The site on ribosome-binding factor A posed a mixed chemical problem. A helix presented aromatic and aliphatic side chains, while the neighbouring strands carried charged and polar groups, so a binder had to cover a greasy surface without stranding hydrogen-bonding partners beside it. All structures were modelled, and every effect on binding was predicted from them rather than measured.

The target sequence was: MGKTAGKMPSQRQLRVAEEIRHALVNIFQRGELRDPQLANISVTVSEVRVSPDLKKAIAFVTPFGGGEAEPLITAMGRATPFIRHRLGQELTLKFVPTISFQADHSFDYAERISEVLRSAVSGSKR

The starting minibinder, 82 residues long, was: SREREEALEEIFELAKYPTPRFKRNLQEALGEYRGASVELLKAAVRAVGPIVREAIAGVDSEETPEAVRRLDAAVERILSSQ

In silico complex, binder last:
Amino acid sequence: MGKTAGKMPSQRQLRVAEEIRHALVNIFQRGELRDPQLANISVTVSEVRVSPDLKKAIAFVTPFGGGEAEPLITAMGRATPFIRHRLGQELTLKFVPTISFQADHSFDYAERISEVLRSAVSGSKR
Amino acid sequence: SREREEALEEIFELAKYPTPRFKRNLQEALGEYRGASVELLKAAVRAVGPIVREAIAGVDSEETPEAVRRLDAAVERILSSQ
Repeated sequence: MGKTAGKMPSQRQLRVAEEIRHALVNIFQRGELRDPQLANISVTVSEVRVSPDLKKAIAFVTPFGGGEAEPLITAMGRATPFIRHRLGQELTLKFVPTISFQADHSFDYAERISEVLRSAVSGSKR
Repeated sequence: SREREEALEEIFELAKYPTPRFKRNLQEALGEYRGASVELLKAAVRAVGPIVREAIAGVDSEETPEAVRRLDAAVERILSSQ
């Protein structure tokens, strides 16, 4: 019944996601964000993911050079209406997806994964 | 076995759900265990599984509950295999 292949992103989702990612990088590089907490922070956009209906997008971000992601995500939340407006000017899409920002915790997880494997598998108290 | 490999590949596919970097990191970490004994692979998956689950569950998306369910199933298939 529900045997659609909805779990894999379509070519259209991938294309829209890349367009959004590229536009976000341009917006951040041009220093157009007025929030004081964002004015002095370089942002890395790791990935953008777009829903199957193209109405929602999630951008995964980290502060360039490390640092805590939580203040960045909070400031991004405040700047979202401005960012979405700028996306509308940068993109050629019929409509701009609603966008949210999430932290890319990949480095923290990588450290934790290495630690648990070292502790649990490689030797320790048994 | 083929089913264990399929379950492991499902875990790696789900691991890109947080980010593709998370997937690459997980593949590198578990890579040395793919050629190891079944018991070592199970131990590695048992140790890392909760972290993968946390990473997937932390994504604020409507799809997250299904991704977590698929992860739990794939992990269980590996841990119950022989």

Initially, binder helices 2 and 3 lay against the target helix from Ser106 to Val121. The end of binder helix 1 met target Arg49, and the loop after helix 3 met target Gln102. Each mutant was made from, and compared with, the best design so far, termed the parent.

Mutant 1 changed asparagine 25 to histidine, glutamate 32 to proline and serine 61 to aspartate, a set predicted to be beneficial for binding. In binder helix 2, Asn25 had touched target Ala110, whereas His25 also reached Ser106. Binder positions 32 and 61 made no lasting contact, and Lys16 lost its backbone hydrogen bond to target Arg49. The broader imidazole ring may have helped, although its effect was not isolated. This mutant became the parent.

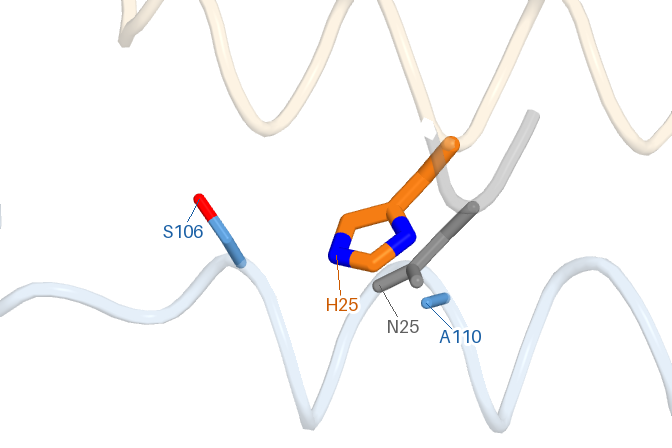
Asparagine 25 to histidine is shown with the old side chain gray, the new one orange, and target Ser106 and Ala110 blue. In every panel, a dashed line is a polar contact in that particular model; a bond that most other predictions lack is treated as absent in the text.

Mutant 2, with tyrosine 17 to glycine, serine 37 to glycine and valine 68 to threonine, was likely a wash. Gly17 kept the backbone hydrogen bond to target Arg49, which needed no aromatic ring, and binder Lys16 regained its own. The other mutations lay outside the interface, and the parent was retained.

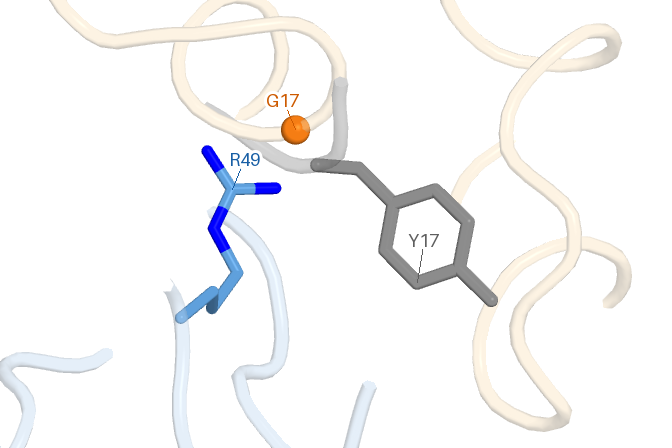
Tyrosine 17 to glycine is shown with target Arg49.

Mutant 3, leucine 40 to isoleucine alone, was expected to bind about as tightly as the parent. Leu40 in helix 3 had rested on target Val121, while Ile40 found no stable partner, suggesting that this peripheral contact was dispensable. The mutation was not kept.

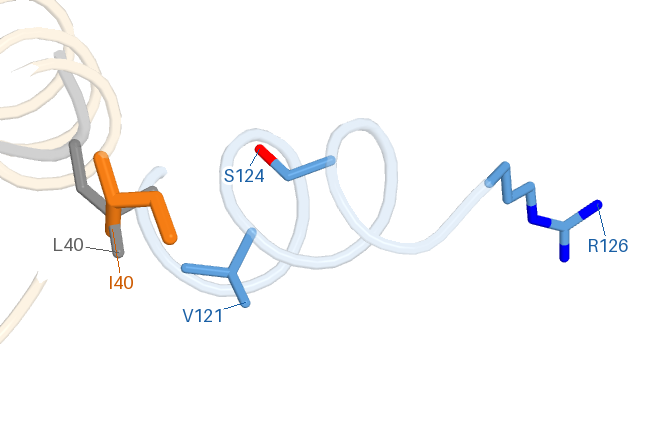
Leucine 40 to isoleucine is shown with target Val121, Ser124 and Arg126.

With arginine 21 to isoleucine, leucine 26 to arginine and serine 37 to lysine in mutant 4, the parent remained by far the better predicted binder. The parent's Arg21 formed a salt bridge with target Asp104, its Leu26 grazed target Ile113, and its Ser37 was uninvolved. The mutant could not be placed reliably, perhaps because it removed a paired charge and introduced another near a nonpolar surface.

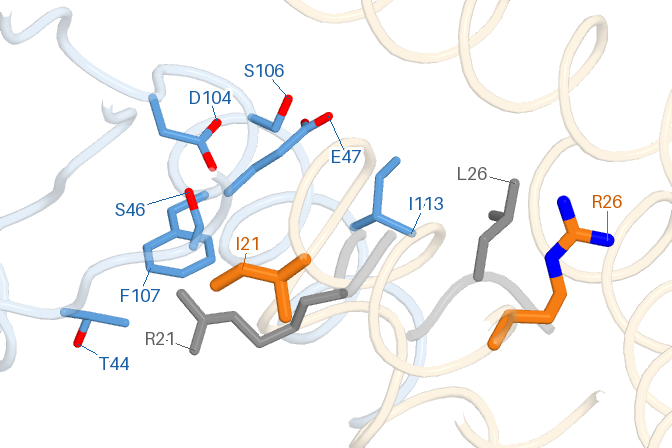
Arginine 21 to isoleucine and leucine 26 to arginine are shown with target residues including Asp104 and Ile113.

Mutant 5 combined isoleucine 51 to phenylalanine, alanine 55 to leucine and arginine 70 to aspartate, which was strongly detrimental to modelled binding. In the parent's helix 3, Ile51 nestled among target Tyr109, Arg112, Ile113 and Val116. Binder Ala55 also met Tyr109, while Arg70 had no regular partner. No dependable binding mode emerged, possibly because the larger side chains crowded closely apposed helices.

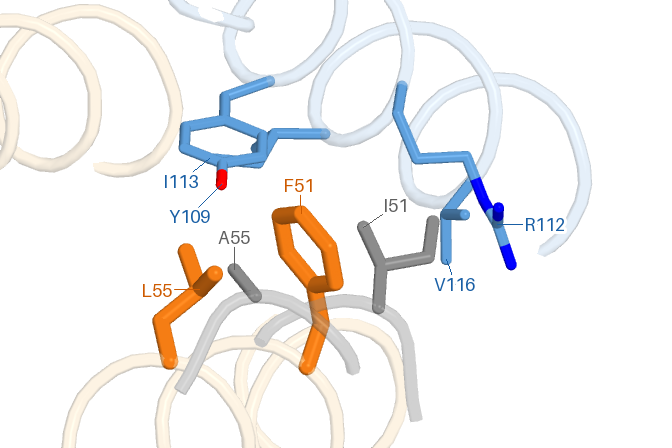
Isoleucine 51 to phenylalanine and alanine 55 to leucine are shown with target Tyr109, Arg112, Ile113 and Val116.

Mutant 6, with threonine 19 to asparagine, histidine 25 to alanine and glutamate 62 to arginine, was likely a major setback. Binder Thr19, in a loop, had leaned on target Phe60 and hydrogen-bonded to Ser106, a role suited to its methyl and hydroxyl groups. Binder His25 had covered target Ser106 and Ala110, while Glu62 was uninvolved. The mutant's placement was uncertain, so blaming the loss of these contacts remained an inference.

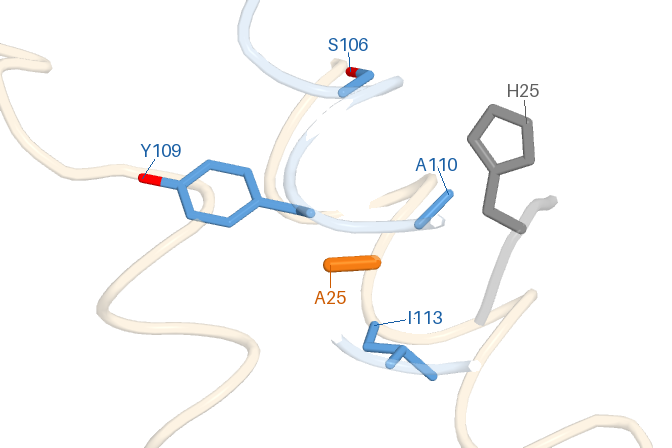
Histidine 25 to alanine is overlaid on the parent's pose with target Ser106, Tyr109, Ala110 and Ile113.

Taken alone, leucine 40 to glutamate left mutant 7 with roughly the parent's predicted affinity. Packing against target Val121 disappeared, as did that of binder Thr19 on Phe60 and binder His25 on Ser106, while binder Pro18 gained a backbone hydrogen bond to target Arg49. Position 40 apparently tolerated even a charge, but the parent stood.

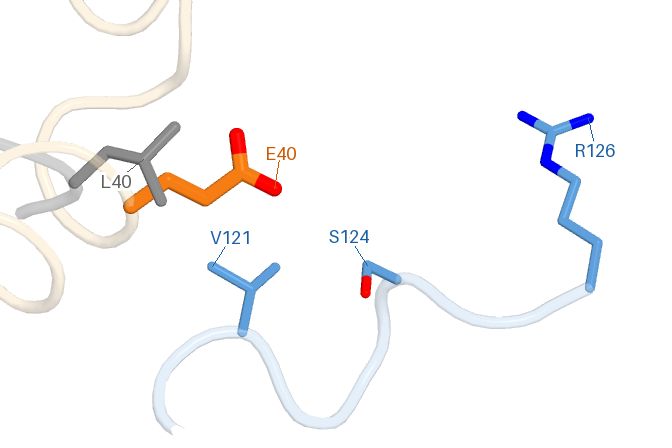
Leucine 40 to glutamate is shown with target Val121, Ser124 and Arg126.

When mutant 8 introduced arginine 21 to asparagine, phenylalanine 22 to leucine and isoleucine 51 to phenylalanine, the parent was computed to bind far better. Asparagine could not reproduce the salt bridge to target Asp104, and leucine offered less surface than Phe22 had laid against target Tyr109 and Ile113. These changes or the added bulk at position 51 might explain why no convincing complex was obtained.

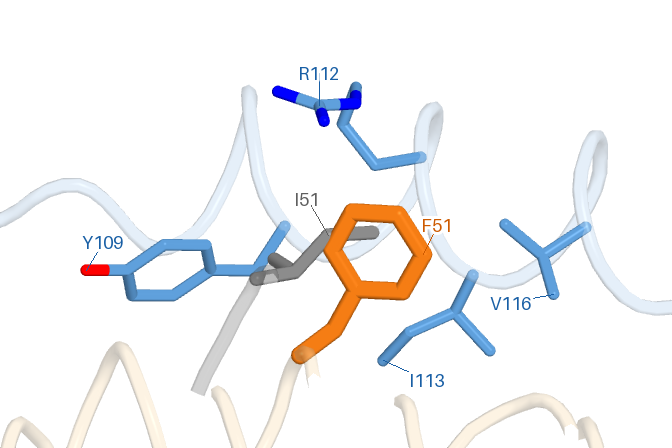
Isoleucine 51 to phenylalanine is shown with target Tyr109, Arg112, Ile113 and Val116.

Mutant 9 carried lysine 16 to methionine, alanine 44 to phenylalanine and isoleucine 51 to phenylalanine, a severely detrimental set for predicted binding. The parent's Lys16 had no persistent contact, and its Ala44 only brushed target Leu117 and Val121. New rings on the contacting face of helix 3 may have obstructed packing, although the bound arrangement was unresolved.

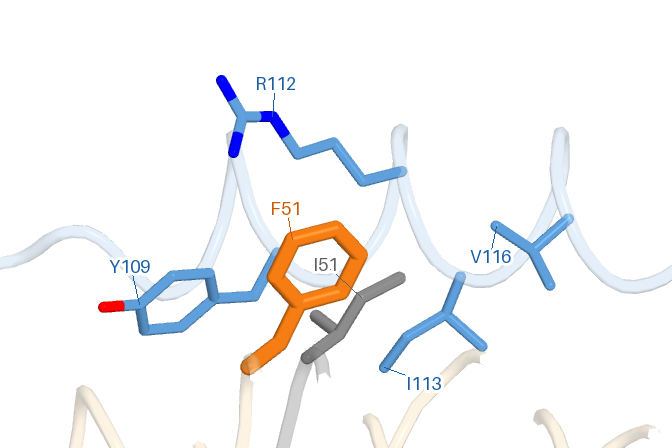
Target Tyr109, Arg112, Ile113 and Val116 are drawn beside isoleucine 51 to phenylalanine.

Mutant 10, glycine 35 to serine, likely made no difference. Neither residue engaged the target from this position in helix 2. A new contact between binder Asp61 and target Ile58 brought no evident advantage, and glycine was retained.

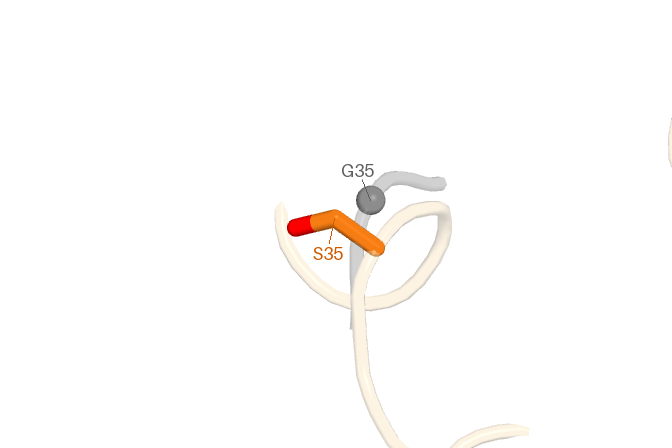
Glycine 35 to serine is shown with no target residue close enough to draw.

Mutant 11, with tyrosine 17 to isoleucine, leucine 26 to phenylalanine and isoleucine 51 to phenylalanine, was expected to bind much less tightly than the parent. Tyr17 had made a backbone bond to target Arg49, and Leu26 had skimmed target Ile113. Like the earlier Phe51 mutants, this one lacked a credible orientation. That pattern suggested a poor fit for the ring, but Phe51 was never tested alone.

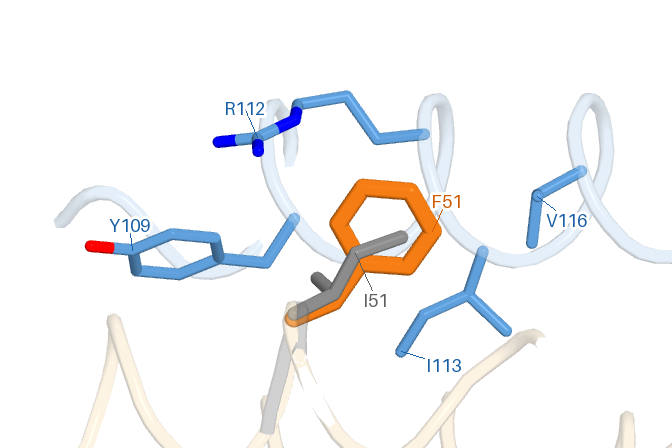
Isoleucine 51 to phenylalanine is overlaid on the parent's pose with target Tyr109, Arg112, Ile113 and Val116.

With arginine 77 to leucine, mutant 12 matched the parent as a modelled binder. This helix 4 position had no sustained contact before or after. Binder His25 lost its packing on target Ser106 without apparent cost, and the parent was unchanged.

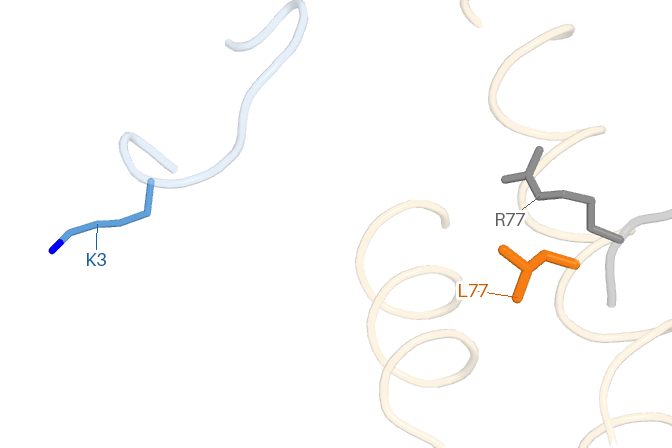
Arginine 77 to leucine is shown with target Lys3.

Mutant 13 changed tyrosine 17 to histidine, proline 18 to alanine and glycine 58 to serine, which was beneficial to computed binding. Pro18 had only grazed target Arg49 and Phe60, but Ala18 made a backbone hydrogen bond to Arg49, while binder His17 preserved one and Lys16 recovered one. Ser58 turned a glancing contact with target Gln102 into a backbone hydrogen bond. Removing proline's constraining ring may have let the end of helix 1 settle around Arg49, though no mutation was isolated. This mutant became the parent.

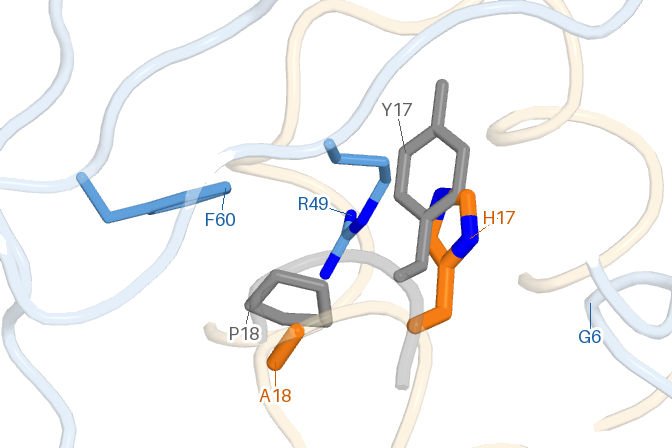
Tyrosine 17 to histidine and proline 18 to alanine are shown with target Gly6, Arg49 and Phe60.

Mutant 14, with histidine 17 to tyrosine, alanine 18 to proline and aspartate 61 to serine, was likely a setback. Tyr17 added packing against target Arg49 and Ser61 hydrogen-bonded to it, but the backbone bonds from binder positions 16 and 18 vanished. Because Ser58 remained, the decline suggested that at least one reverted position mattered. The mutant was discarded.

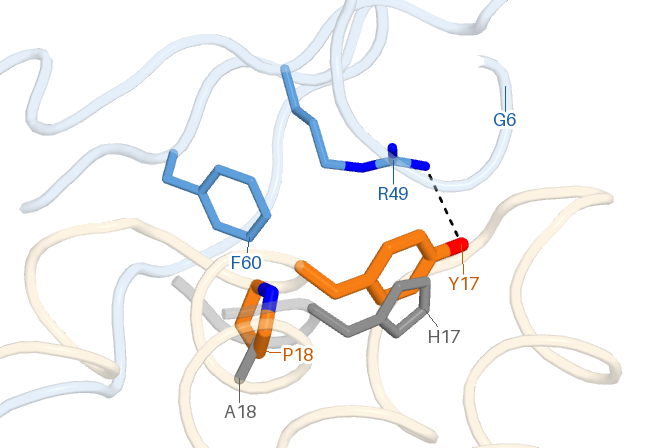
Histidine 17 to tyrosine and alanine 18 to proline are shown with target Gly6, Arg49 and Phe60.

Mutant 15, with alanine 43 to tyrosine, alanine 55 to valine and arginine 70 to leucine, was predicted to bind far more weakly than the parent. Tyr43 lost alanine's slight contact with target Val121, and position 70 still only brushed the target's N-terminal segment. Val55 kept touching target Tyr109, but the binder shifted, separating its Ala47 from Val116 and its Ile51 from Tyr109. Extra bulk on helix 3 may have displaced it.

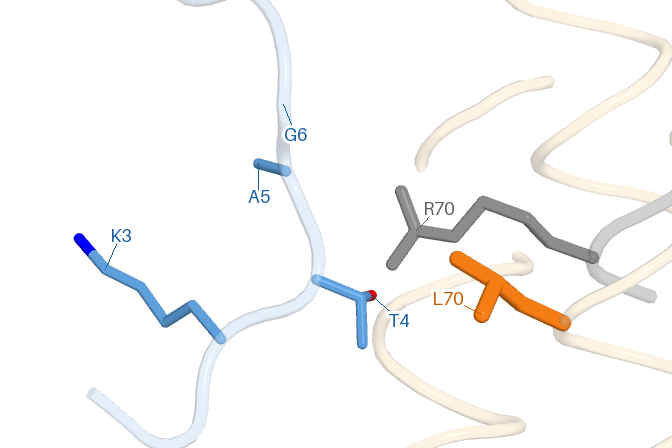
Arginine 70 to leucine is shown with target Lys3, Thr4, Ala5 and Gly6.

With proline 20 to arginine, mutant 16 outperformed the parent in predicted binding. Pro20, at the start of helix 2, had rested against target Glu47, whereas Arg20 made a backbone hydrogen bond to it. Arginine supplied the amide hydrogen that proline lacked, a plausible source of the gain. Its positive charge may also have suited the glutamate, although no salt bridge appeared. This mutant became the parent.

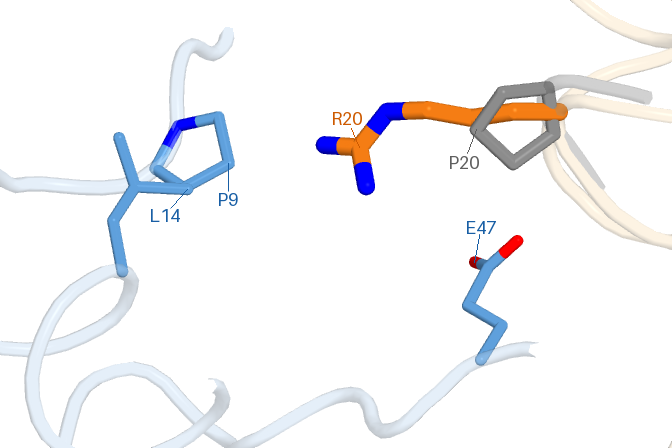
Proline 20 to arginine is shown with target Pro9, Leu14 and Glu47.

In mutant 17, arginine 70 to alanine was neutral as far as modelled binding went. Neither side chain held on to the target from helix 4, so truncation presumably removed little of value. The parent was kept.

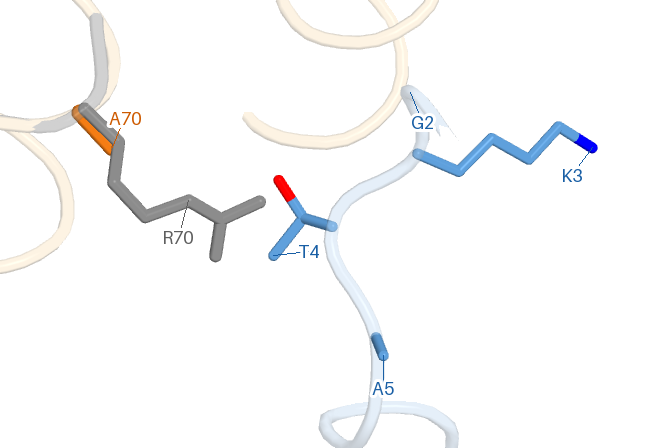
Arginine 70 to alanine is shown with target Gly2, Lys3, Thr4 and Ala5.

Mutant 18, arginine 70 to histidine, was likely a wash. Histidine, like arginine, formed no durable contact, consistent with a position outside the interface, and it was not carried forward.

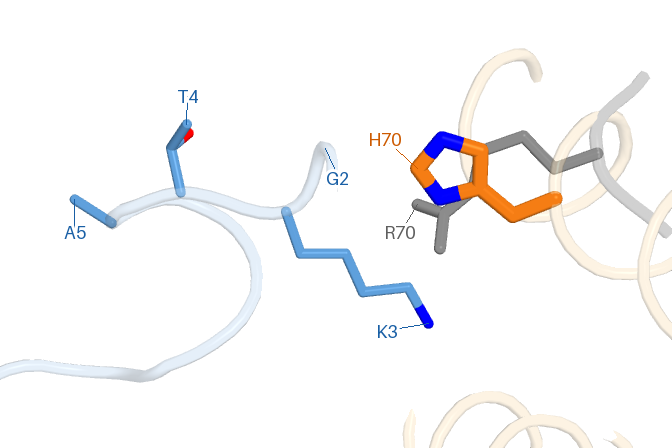
Arginine 70 to histidine is shown with target Gly2, Lys3, Thr4 and Ala5.

Mutant 19, isoleucine 51 to glutamate alone, was expected to bind far less tightly than the parent. Isoleucine had filled the space among target Tyr109, Arg112, Ile113 and Val116, and the mutant had no trustworthy placement. Burying a carboxylate there probably cost more in lost hydration than nearby Arg112 could repay.

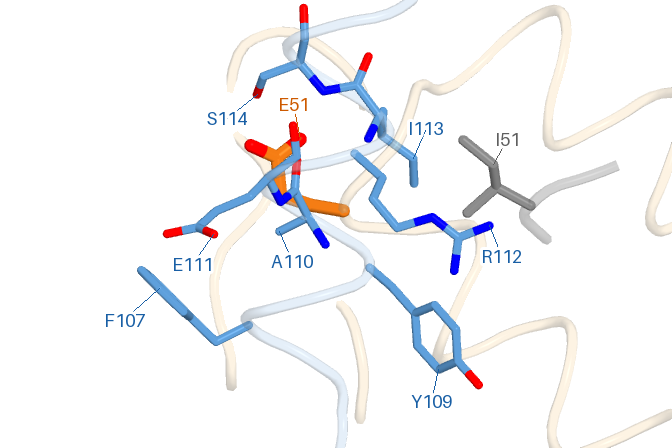
Isoleucine 51 to glutamate is overlaid on the parent's pose with target residues including Tyr109, Arg112 and Ile113.

The best design overall was mutant 16, which had a confidently modelled interface and far better predicted binding than the start. It carried the new residues His17, Ala18, Arg20, His25, Pro32, Ser58 and Asp61.

Its sequence was: SREREEALEEIFELAKHATRRFKRHLQEALGPYRGASVELLKAAVRAVGPIVREAIASVDDEETPEAVRRLDAAVERILSSQ

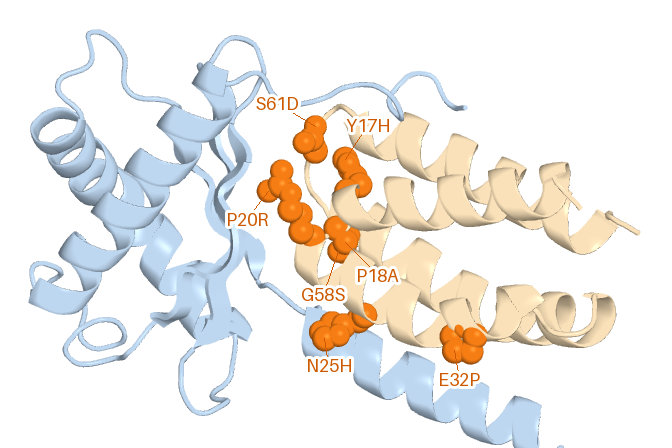
The final complex is shown with the target pale blue, the binder pale orange and the side chains that differ from the start as orange spheres.

Overall, the predictions favored a close-fitting nonpolar face against the target helix. Binder Ile51 supplied a branched aliphatic centre, supported by aromatic Phe22 and Tyr33, compact Ala47, Val48 and Ala55, and acidic Glu54 paired with target Arg112. Near target Ser106, the preferred binder kept Thr19 for hydrogen bonding and Arg21 and His25 for packing. Along the strands, the models favored backbone hydrogen bonds from binder positions 16 to 18 to target Arg49, from 20 to Glu47 and from 60 to Gln102, with proline best avoided at 20 and possibly 18. They disfavored glutamate at 51 and, on the less direct evidence of combined mutations, added bulk along the contacting face of helix 3. The single substitutions tried at 35, 40, 70 and 77 made little predicted difference.